Client: The target is 8-oxo-dGTP diphosphatase from Verrucomicrobiota.

Target sequence: MMLAAMSTPPLPVVCALIEDGAGRVLVAQRPAHKHLGLKWEFAGGKVEPGEAPEAALVREIREELGCTIVLRAPLPRYTHDYGTVVIEMIPFRCALGPGSPAPQAHEHVALRWVTPAELPALDLAPADRPLLAKLGG

Starting minibinder: QSSEAKKRLFLEEEDILFDQKDDIMDLAELQFEYQMLRASKKNRRKLKKKYRRNKKQIEKKYEKKIIEAYKKIMNQ

Here is the predicted structure of the unmutated complex.
């Protein structure tokens, strides 16, 4: 078991900390019928085989939120263990691109712009909670 | 609450639980596919066994969740 765990990479997942330039970040609420339904998260998704993480994030945000983003900076990667699945979270600080439409909830049940002070009180997906320390809180 | 209202509530919760199970099953399958793409010949058999065990664990977990939901809703 230990040798297999050490030889198998986690599933890469990207997420976007989309900032509005006024001290807020975008969070999105998961559909009830998904794993961790109704929890809040930073939007993103799985990196497909052969896809660069940056490209995966731009694609996922366009699909899920209908908007374009500029990737400002990567944040440190980390792993999260759901028990039967282990992911590698690959987060980026982002902003909306010039001329982008406002984000729309194409796949989420709600969107919110929140300050870092508001994040601890949100019912965040466990895999996203480590990012709160990265946002100055 | 009427017996019919409790039954309806349980069936709604059961639907949610089935969909949540399917979502995590899809994630486990994607992880398995990633691992198999990079696996040496020697490791493929181990990965297949682990994947089968993982699927079985997910099934059992959600069977327990459905039973617990039934008890909570129907035995109030």
């Amino acid at each position: 078991m230990m040798l297999a765990a050490m030889s198998t990479p986690p599933l890469p997942v990207v997420c976007a900390l989309i900032e509005d330039g006024a001290g807020r970040v975008l969070v999105a609420q998961r559909p009830a019928h998904k794993h961790l339904g109704l929890k809040w998260e930073f939007a993103g998704g799985k990196v497909e085989p052969g896809e660069a993480p940056e490209a995966a994030l731009v694609r996922e945000i366009r699909e899920e939120l209908g908007c374009t983003i500029v990737l400002r900076a990567p944040l440190p990667r980390y792993t999260h263990d759901y028990g039967t699945v282990v992911i590698e979270m690959i987060p980026f600080r982002c902003a909306l691109g010039p001329g982008s439409p406002a984000p729309q909830a194409h796949e989420h049940v709600a969107l919110r712009w929140v300050t870092p002070a508001e994040l601890p009180a949100l019912d965040l997906a466990p895999a996203d909670r480590p990012l709160l320390a990265k946002l100055g809180g | 609450q009427s017996s019919e209202a409790k039954k309806r509530l349980f069936l709604e919760e059961e639907d949610i639980l089935f969909d949540q199970k399917d979502d995590i099953m899809d994630l486990a399958e994607l992880q398995f596919e990633y691992q198999m793409l990079r696996a040496s010949k020697k490791n493929r058999r181990k990965l297949k066994k682990k994947y089968r065990r993982n699927k079985k664990q997910i099934e059992k977990k959600y069977e327990k969740k459905i039973i617990e939901a039934y008890k909570k809703i129907m035995n109030q």

Consultant: All structures and binding outcomes here are computed predictions, with no measurements behind them.

Client: Trial 1 changes the binder's D to V at position 23 and Q to V at position 35. What happens?

Consultant: Predicted binding is reduced. Both sit on the binder's first helix, where D23 forms salt bridges with target R30 and K34 and hydrogen-bonds to the backbone of target H35, while Q35 rests against target T8. Valine cannot replace those polar bonds, a plausible cost, but the variant has no reliable placement to inspect.

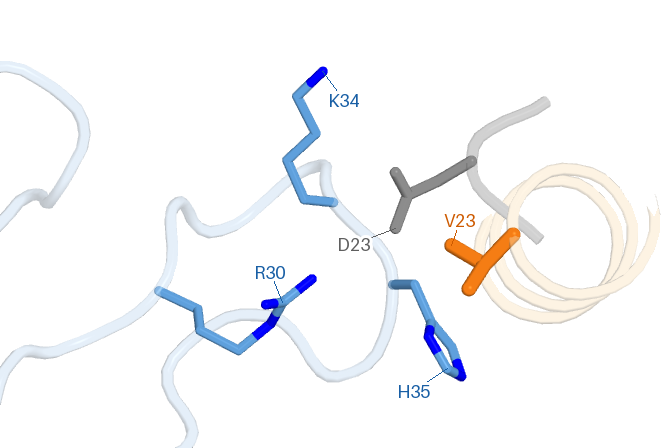
D to V at position 23 beside target R30, K34 and H35, with the old side chain gray, the new one orange and target residues blue. Each close-up shows one of several predicted models, with close polar atoms joined by dashes; the discussion ignores those that don't recur across predictions.

Client: Trial 2 puts D to Y at position 19 together with D to E at position 23.

Consultant: Predicted affinity decreases, and the docking is again uncertain. Binder D19 hydrogen-bonds to target H33, and tyrosine is much bulkier. Glutamate keeps the charge at 23 but reaches farther, so charge alone may not suffice there, though either change could be responsible.

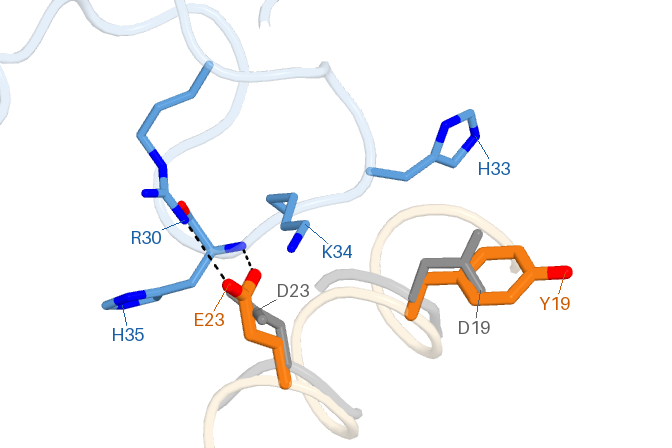
D to E at position 23 and D to Y at position 19, with target R30, H33, K34 and H35.

Client: What about trial 3, I to F at position 24 and A to L at position 28?

Consultant: Predicted affinity increases greatly, and this becomes the running best. Binder I24 touches only target H35, whereas the phenylalanine ring also reaches target Y82 and V85. Leucine at 28 packs against V85, which alanine only grazes, and binder Q31 gains a hydrogen bond to the backbone of target T84. Together the larger nonpolar side chains probably cover this patch more fully.

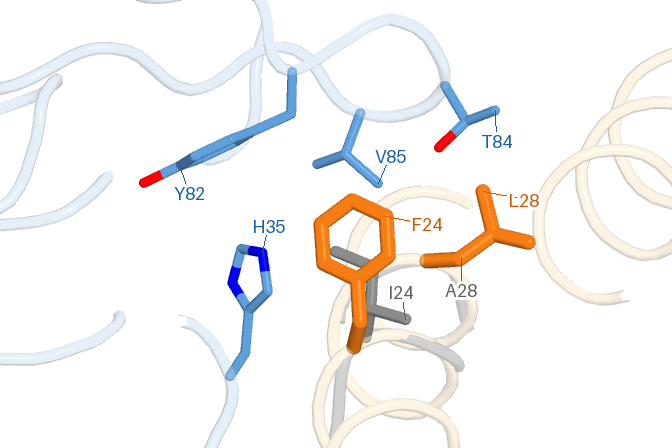
I to F at position 24 and A to L at position 28, with target H35, Y82, T84 and V85.

Client: Building on that, trial 4 has L to I at position 28 and Y to I at position 62.

Consultant: The pair is computed to be strongly unfavorable, with no dependable pose. Isoleucine branches close to the backbone and may not match leucine's fit against target V85. Binder Y62, on the second helix, only brushes target H35, but replacing it could disturb the binder's own packing.

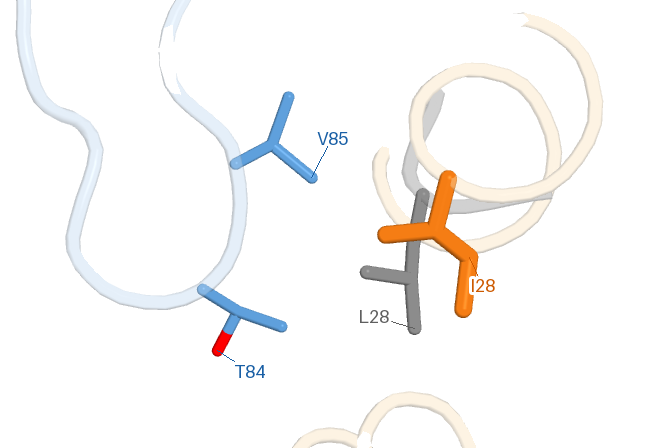
L to I at position 28, near target T84 and V85.

Client: Trial 5 takes Q to N at position 20 and L to F at position 47.

Consultant: It is far inferior by the score. Binder Q20 hydrogen-bonds to the backbone of target A32 and lies along that loop's H33, K34 and H35, which the shorter asparagine may struggle to reach. On the second helix, phenylalanine adds bulk where L47 meets target T8. The model settles on no clear arrangement, so both explanations are tentative.

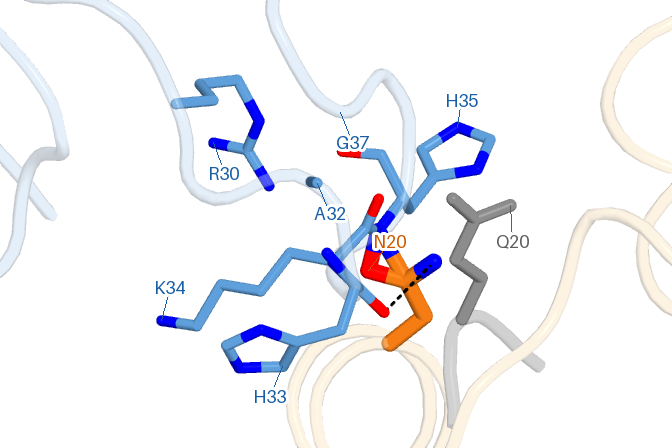
Q to N at position 20, with target R30, A32, H33, K34, H35 and G37.

Client: In trial 6, Q to N at position 20 comes with Y to K at position 34.

Consultant: Predicted binding is sharply reduced, and the placement is unreliable. Binder Y34 lies against target L11 and P12, a nonpolar strand surface better suited to a ring than to a charged lysine. Both trials with the shortened residue 20 fare badly, which casts suspicion on it without isolating it.

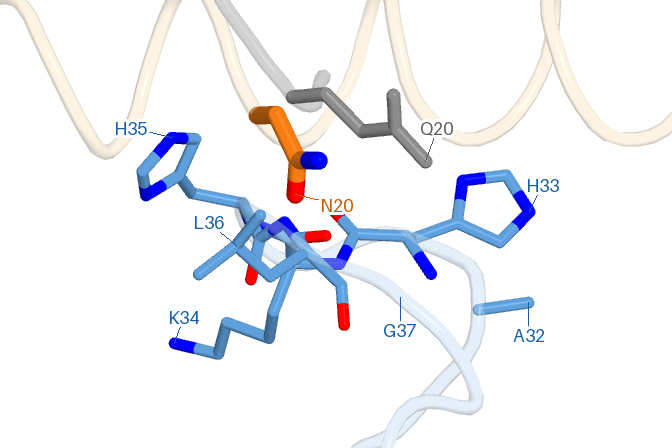
Q to N at position 20, with the variant laid onto the earlier design's pose, near target A32 through G37.

Client: How does trial 7 fare, with L to Y at position 28 and N to D at position 43?

Consultant: It is computed to be unfavorable. Tyrosine still meets target V85, as leucine does, but binder N54 loses its hydrogen bond to the backbone of target T84. The larger ring may shift the fit at that loop. Binder position 43 has no lasting target contact either way, though its new charge could matter.

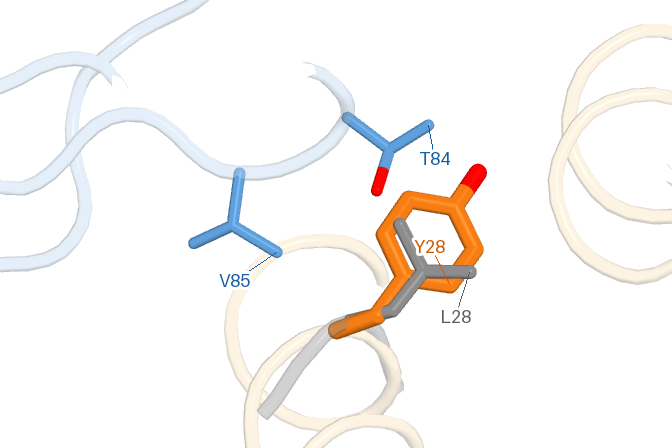
L to Y at position 28, beside target T84 and V85.

Client: Trial 8 is D to N at position 19 and L to V at position 28.

Consultant: Predicted affinity decreases. Binder residue 19 still touches target H33, and residue 28 still touches target V85, so the contacts do not explain the drop. Valine may simply bury less surface. Leucine looks the best fit at 28, although every alternative comes with a second change.

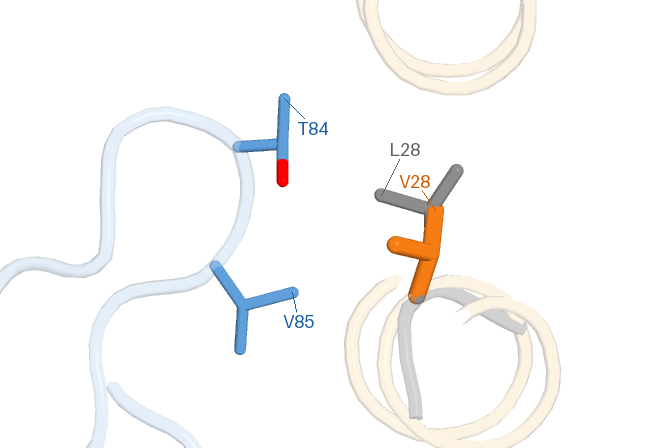
L to V at position 28, beside target T84 and V85.

Client: Trial 9 combines F to H at position 24 with Y to K at position 34.

Consultant: This is far inferior by the score, and no trustworthy pose emerges. Binder F24 sits among target H35, Y82 and V85, and binder Y34 covers target L11 and P12. A smaller, polar histidine and a charged lysine plausibly weaken the nonpolar packing at both patches.

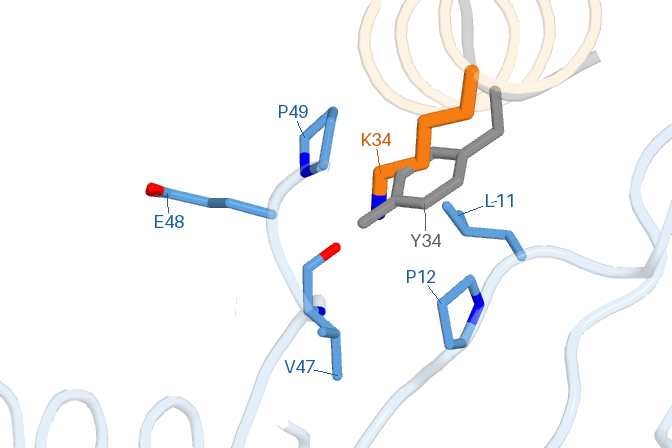
Y to K at position 34, with the variant laid onto the earlier design's pose, near target L11, P12, V47, E48 and P49.

Client: For trial 10, take I to M at position 16 and L to F at position 30.

Consultant: Predicted binding is essentially unchanged. Methionine settles against target A32 and H33, which isoleucine hardly reaches. Phenylalanine keeps leucine's contacts with target L11 and K46 and adds E48. The extra contact brings no net benefit, perhaps because much of that surface is polar, and neither change is kept.

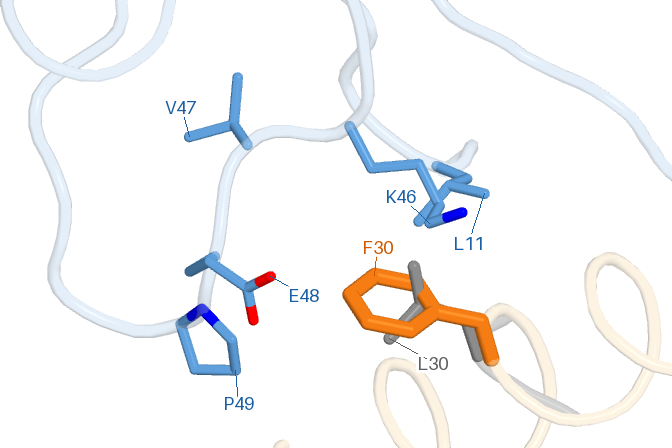
L to F at position 30, with target L11, K46, V47, E48 and P49.

Client: Trial 11 swaps F to Y at position 24 and Y to F at position 34.

Consultant: Predicted affinity decreases steeply. Binder Y24 keeps the old packing and adds hydrogen bonds to target T84 and the backbone of target Y82. Binder F34 retains target L11 and P12 and also reaches E48 and P49. These gains do not account for the result. Burying a hydroxyl at 24 may cost more than its bonds repay, or the hydroxyl at 34 may matter.

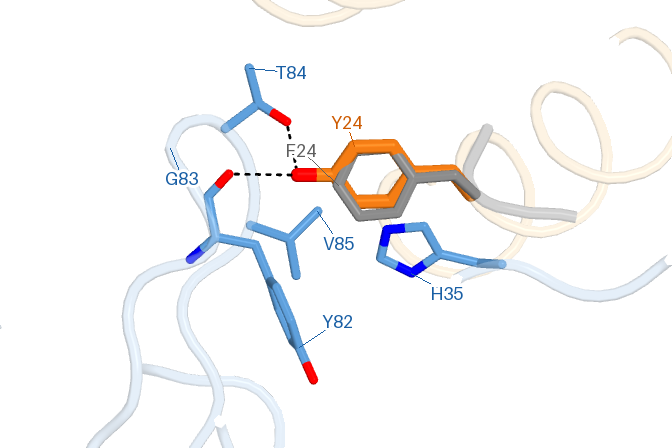
F to Y at position 24, with target H35, Y82, G83, T84 and V85.

Client: And trial 12, I to V at position 16 with N to M at position 54?

Consultant: The combination is computed to be very unfavorable, leaving the binder's placement uncertain. Binder I16 has only glancing contact with target A32 and H33. Binder N54, on the second helix, rests on target T84 and hydrogen-bonds to its backbone. Methionine cannot make that bond, and its length may crowd the loop.

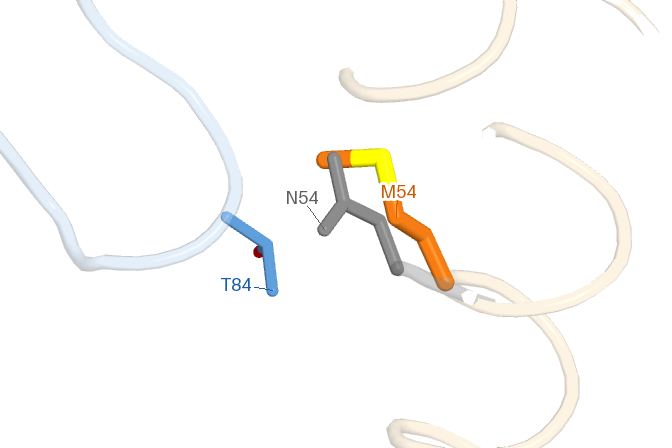
N to M at position 54, beside target T84.

Client: Trial 13 brings D to G at position 19 and Q to Y at position 31.

Consultant: Predicted binding is improved, making this the running best. Tyrosine gives up glutamine's hydrogen bonds to the backbone of target T84 and V86, and packs against both V85 and V86. Glycine leaves little contact with target H33. Binder Y34 gains target P10, while binder L27 loses target L11 and K46, and binder L30 also loses L11. A ring on the valines may seat the helix better, but the two changes cannot be separated.

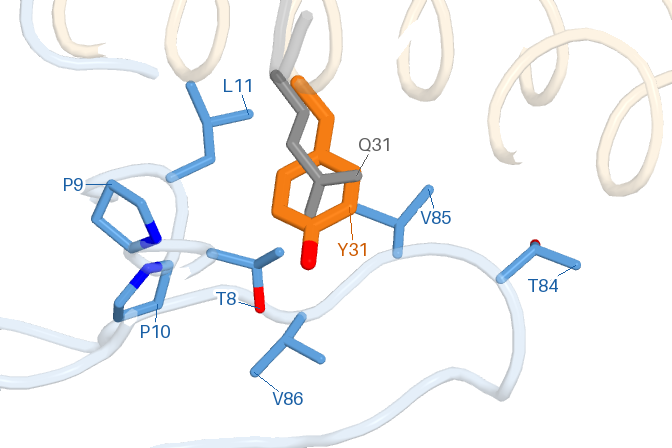
Q to Y at position 31, with target T8, P9, P10, L11, T84, V85 and V86.

Client: From there, trial 14 tries F to M at position 24 and K to R at position 50.

Consultant: Predicted affinity stays about level, so the running best stands. Methionine holds target H35 and V85 but loses Y82, and arginine, like lysine, only skims target T8. Position 24 seems to need a sizeable nonpolar side chain more than a ring as such.

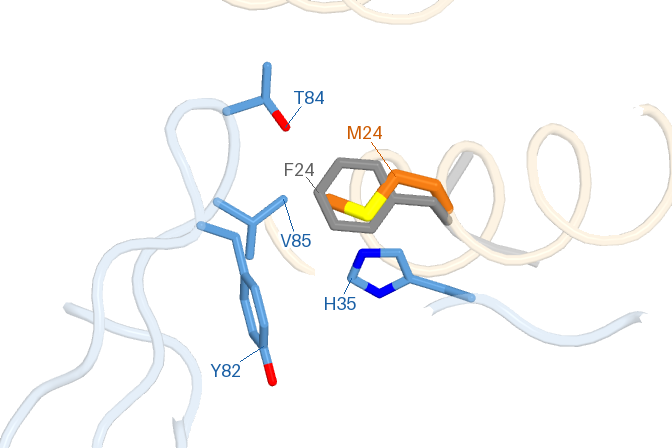
F to M at position 24, with target H35, Y82, T84 and V85.

Client: Trial 15 has N to G at position 54 and I to V at position 58.

Consultant: It is about equal by the score and is not kept. Both smaller residues nearly lose touch with target T84, and the hydrogen bond from position 54 disappears. Binder L28 and Y31 now pack against T84, possibly compensating. That bond therefore looks dispensable here, so its loss alone may not explain trials 7 and 12.

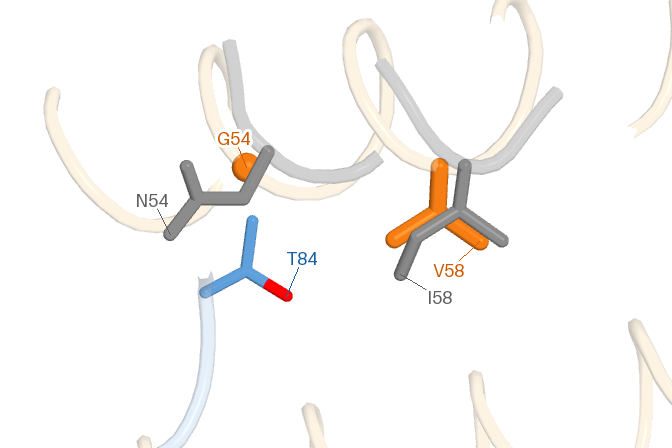
N to G at position 54 and I to V at position 58, beside target T84.

Client: What comes of trial 16, E to D at position 33 and Q to N at position 35?

Consultant: Predicted binding hardly moves, and the running best remains. Binder residue 33 makes no consistent target contact in either form. Asparagine at 35 keeps glutamine's contact with target T8, and adds packing on target P9 and a hydrogen bond to its backbone. The shorter amide seems to fit this loop, without a net gain in this pairing.

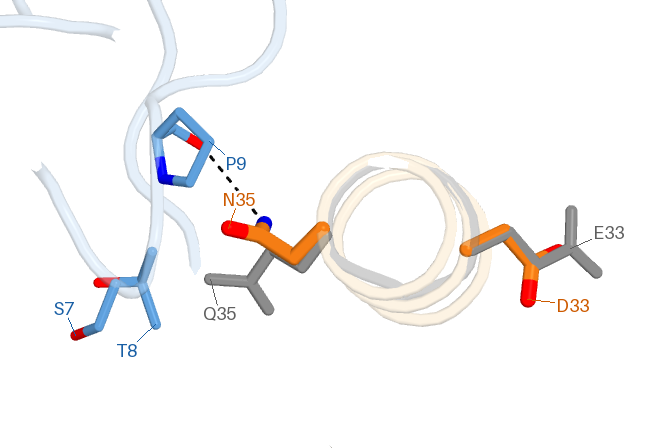
Q to N at position 35 and E to D at position 33, with target S7, T8 and P9.

Client: Trial 17 pairs L to D at position 30 with Q to N at position 35.

Consultant: Predicted affinity increases, and both changes enter the running best. Leucine merely lies against target K46, whereas aspartate also forms a salt bridge with it. Binder N35 again bonds to the backbone of target P9, binder K50 gains a hydrogen bond to target T8, and binder R38 loses contact with P9. Since the change at 35 brings no gain in trial 16, the salt bridge is the likelier cause, though the two may cooperate.

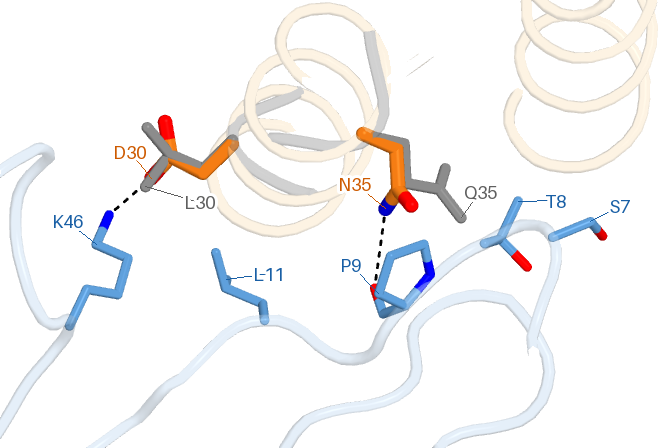
Q to N at position 35 and L to D at position 30, with target S7, T8, P9, L11 and K46.

Client: Which design is best overall?

Consultant: The one from trial 17, which also carries the changes of trials 3 and 13. It is far superior to the start by the score, and its interface is confidently predicted.

Final sequence: QSSEAKKRLFLEEEDILFGQKDDFMDLLEDYFEYNMLRASKKNRRKLKKKYRRNKKQIEKKYEKKIIEAYKKIMNQ

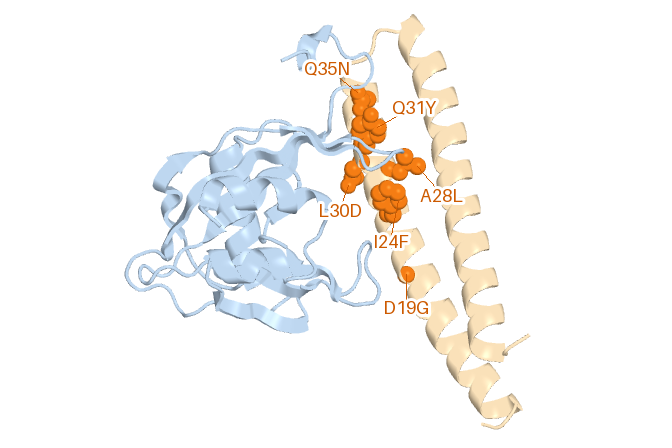
The whole final complex, with the target pale blue, the binder pale orange and side chains that differ from the start as orange spheres.

Client: So what does this target want from a binder?

Consultant: The predictions favor a first helix with nonpolar packing around target Y82, V85 and V86: phenylalanine or methionine at binder position 24, leucines at 27 and 28, and tyrosine at 31. Another tyrosine, at 34, covers target P9 through P12.

Polar partners complete that face. Binder Q20 and D23 hold the target's loop from A32 to H35, with D23 also pairing with target R30. Binder D30 complements target K46, and binder N35 bonds to the backbone of target P9. The second helix supports target T8 and T84, and tolerates smaller residues at 54 and 58.

Although the changes all come in pairs, the predictions argue against shortening Q20, replacing D23 or L28, polar rings at 24, lysine at 34 and methionine at 54. They favor side chains matched to each patch in size and chemistry over simply adding contacts.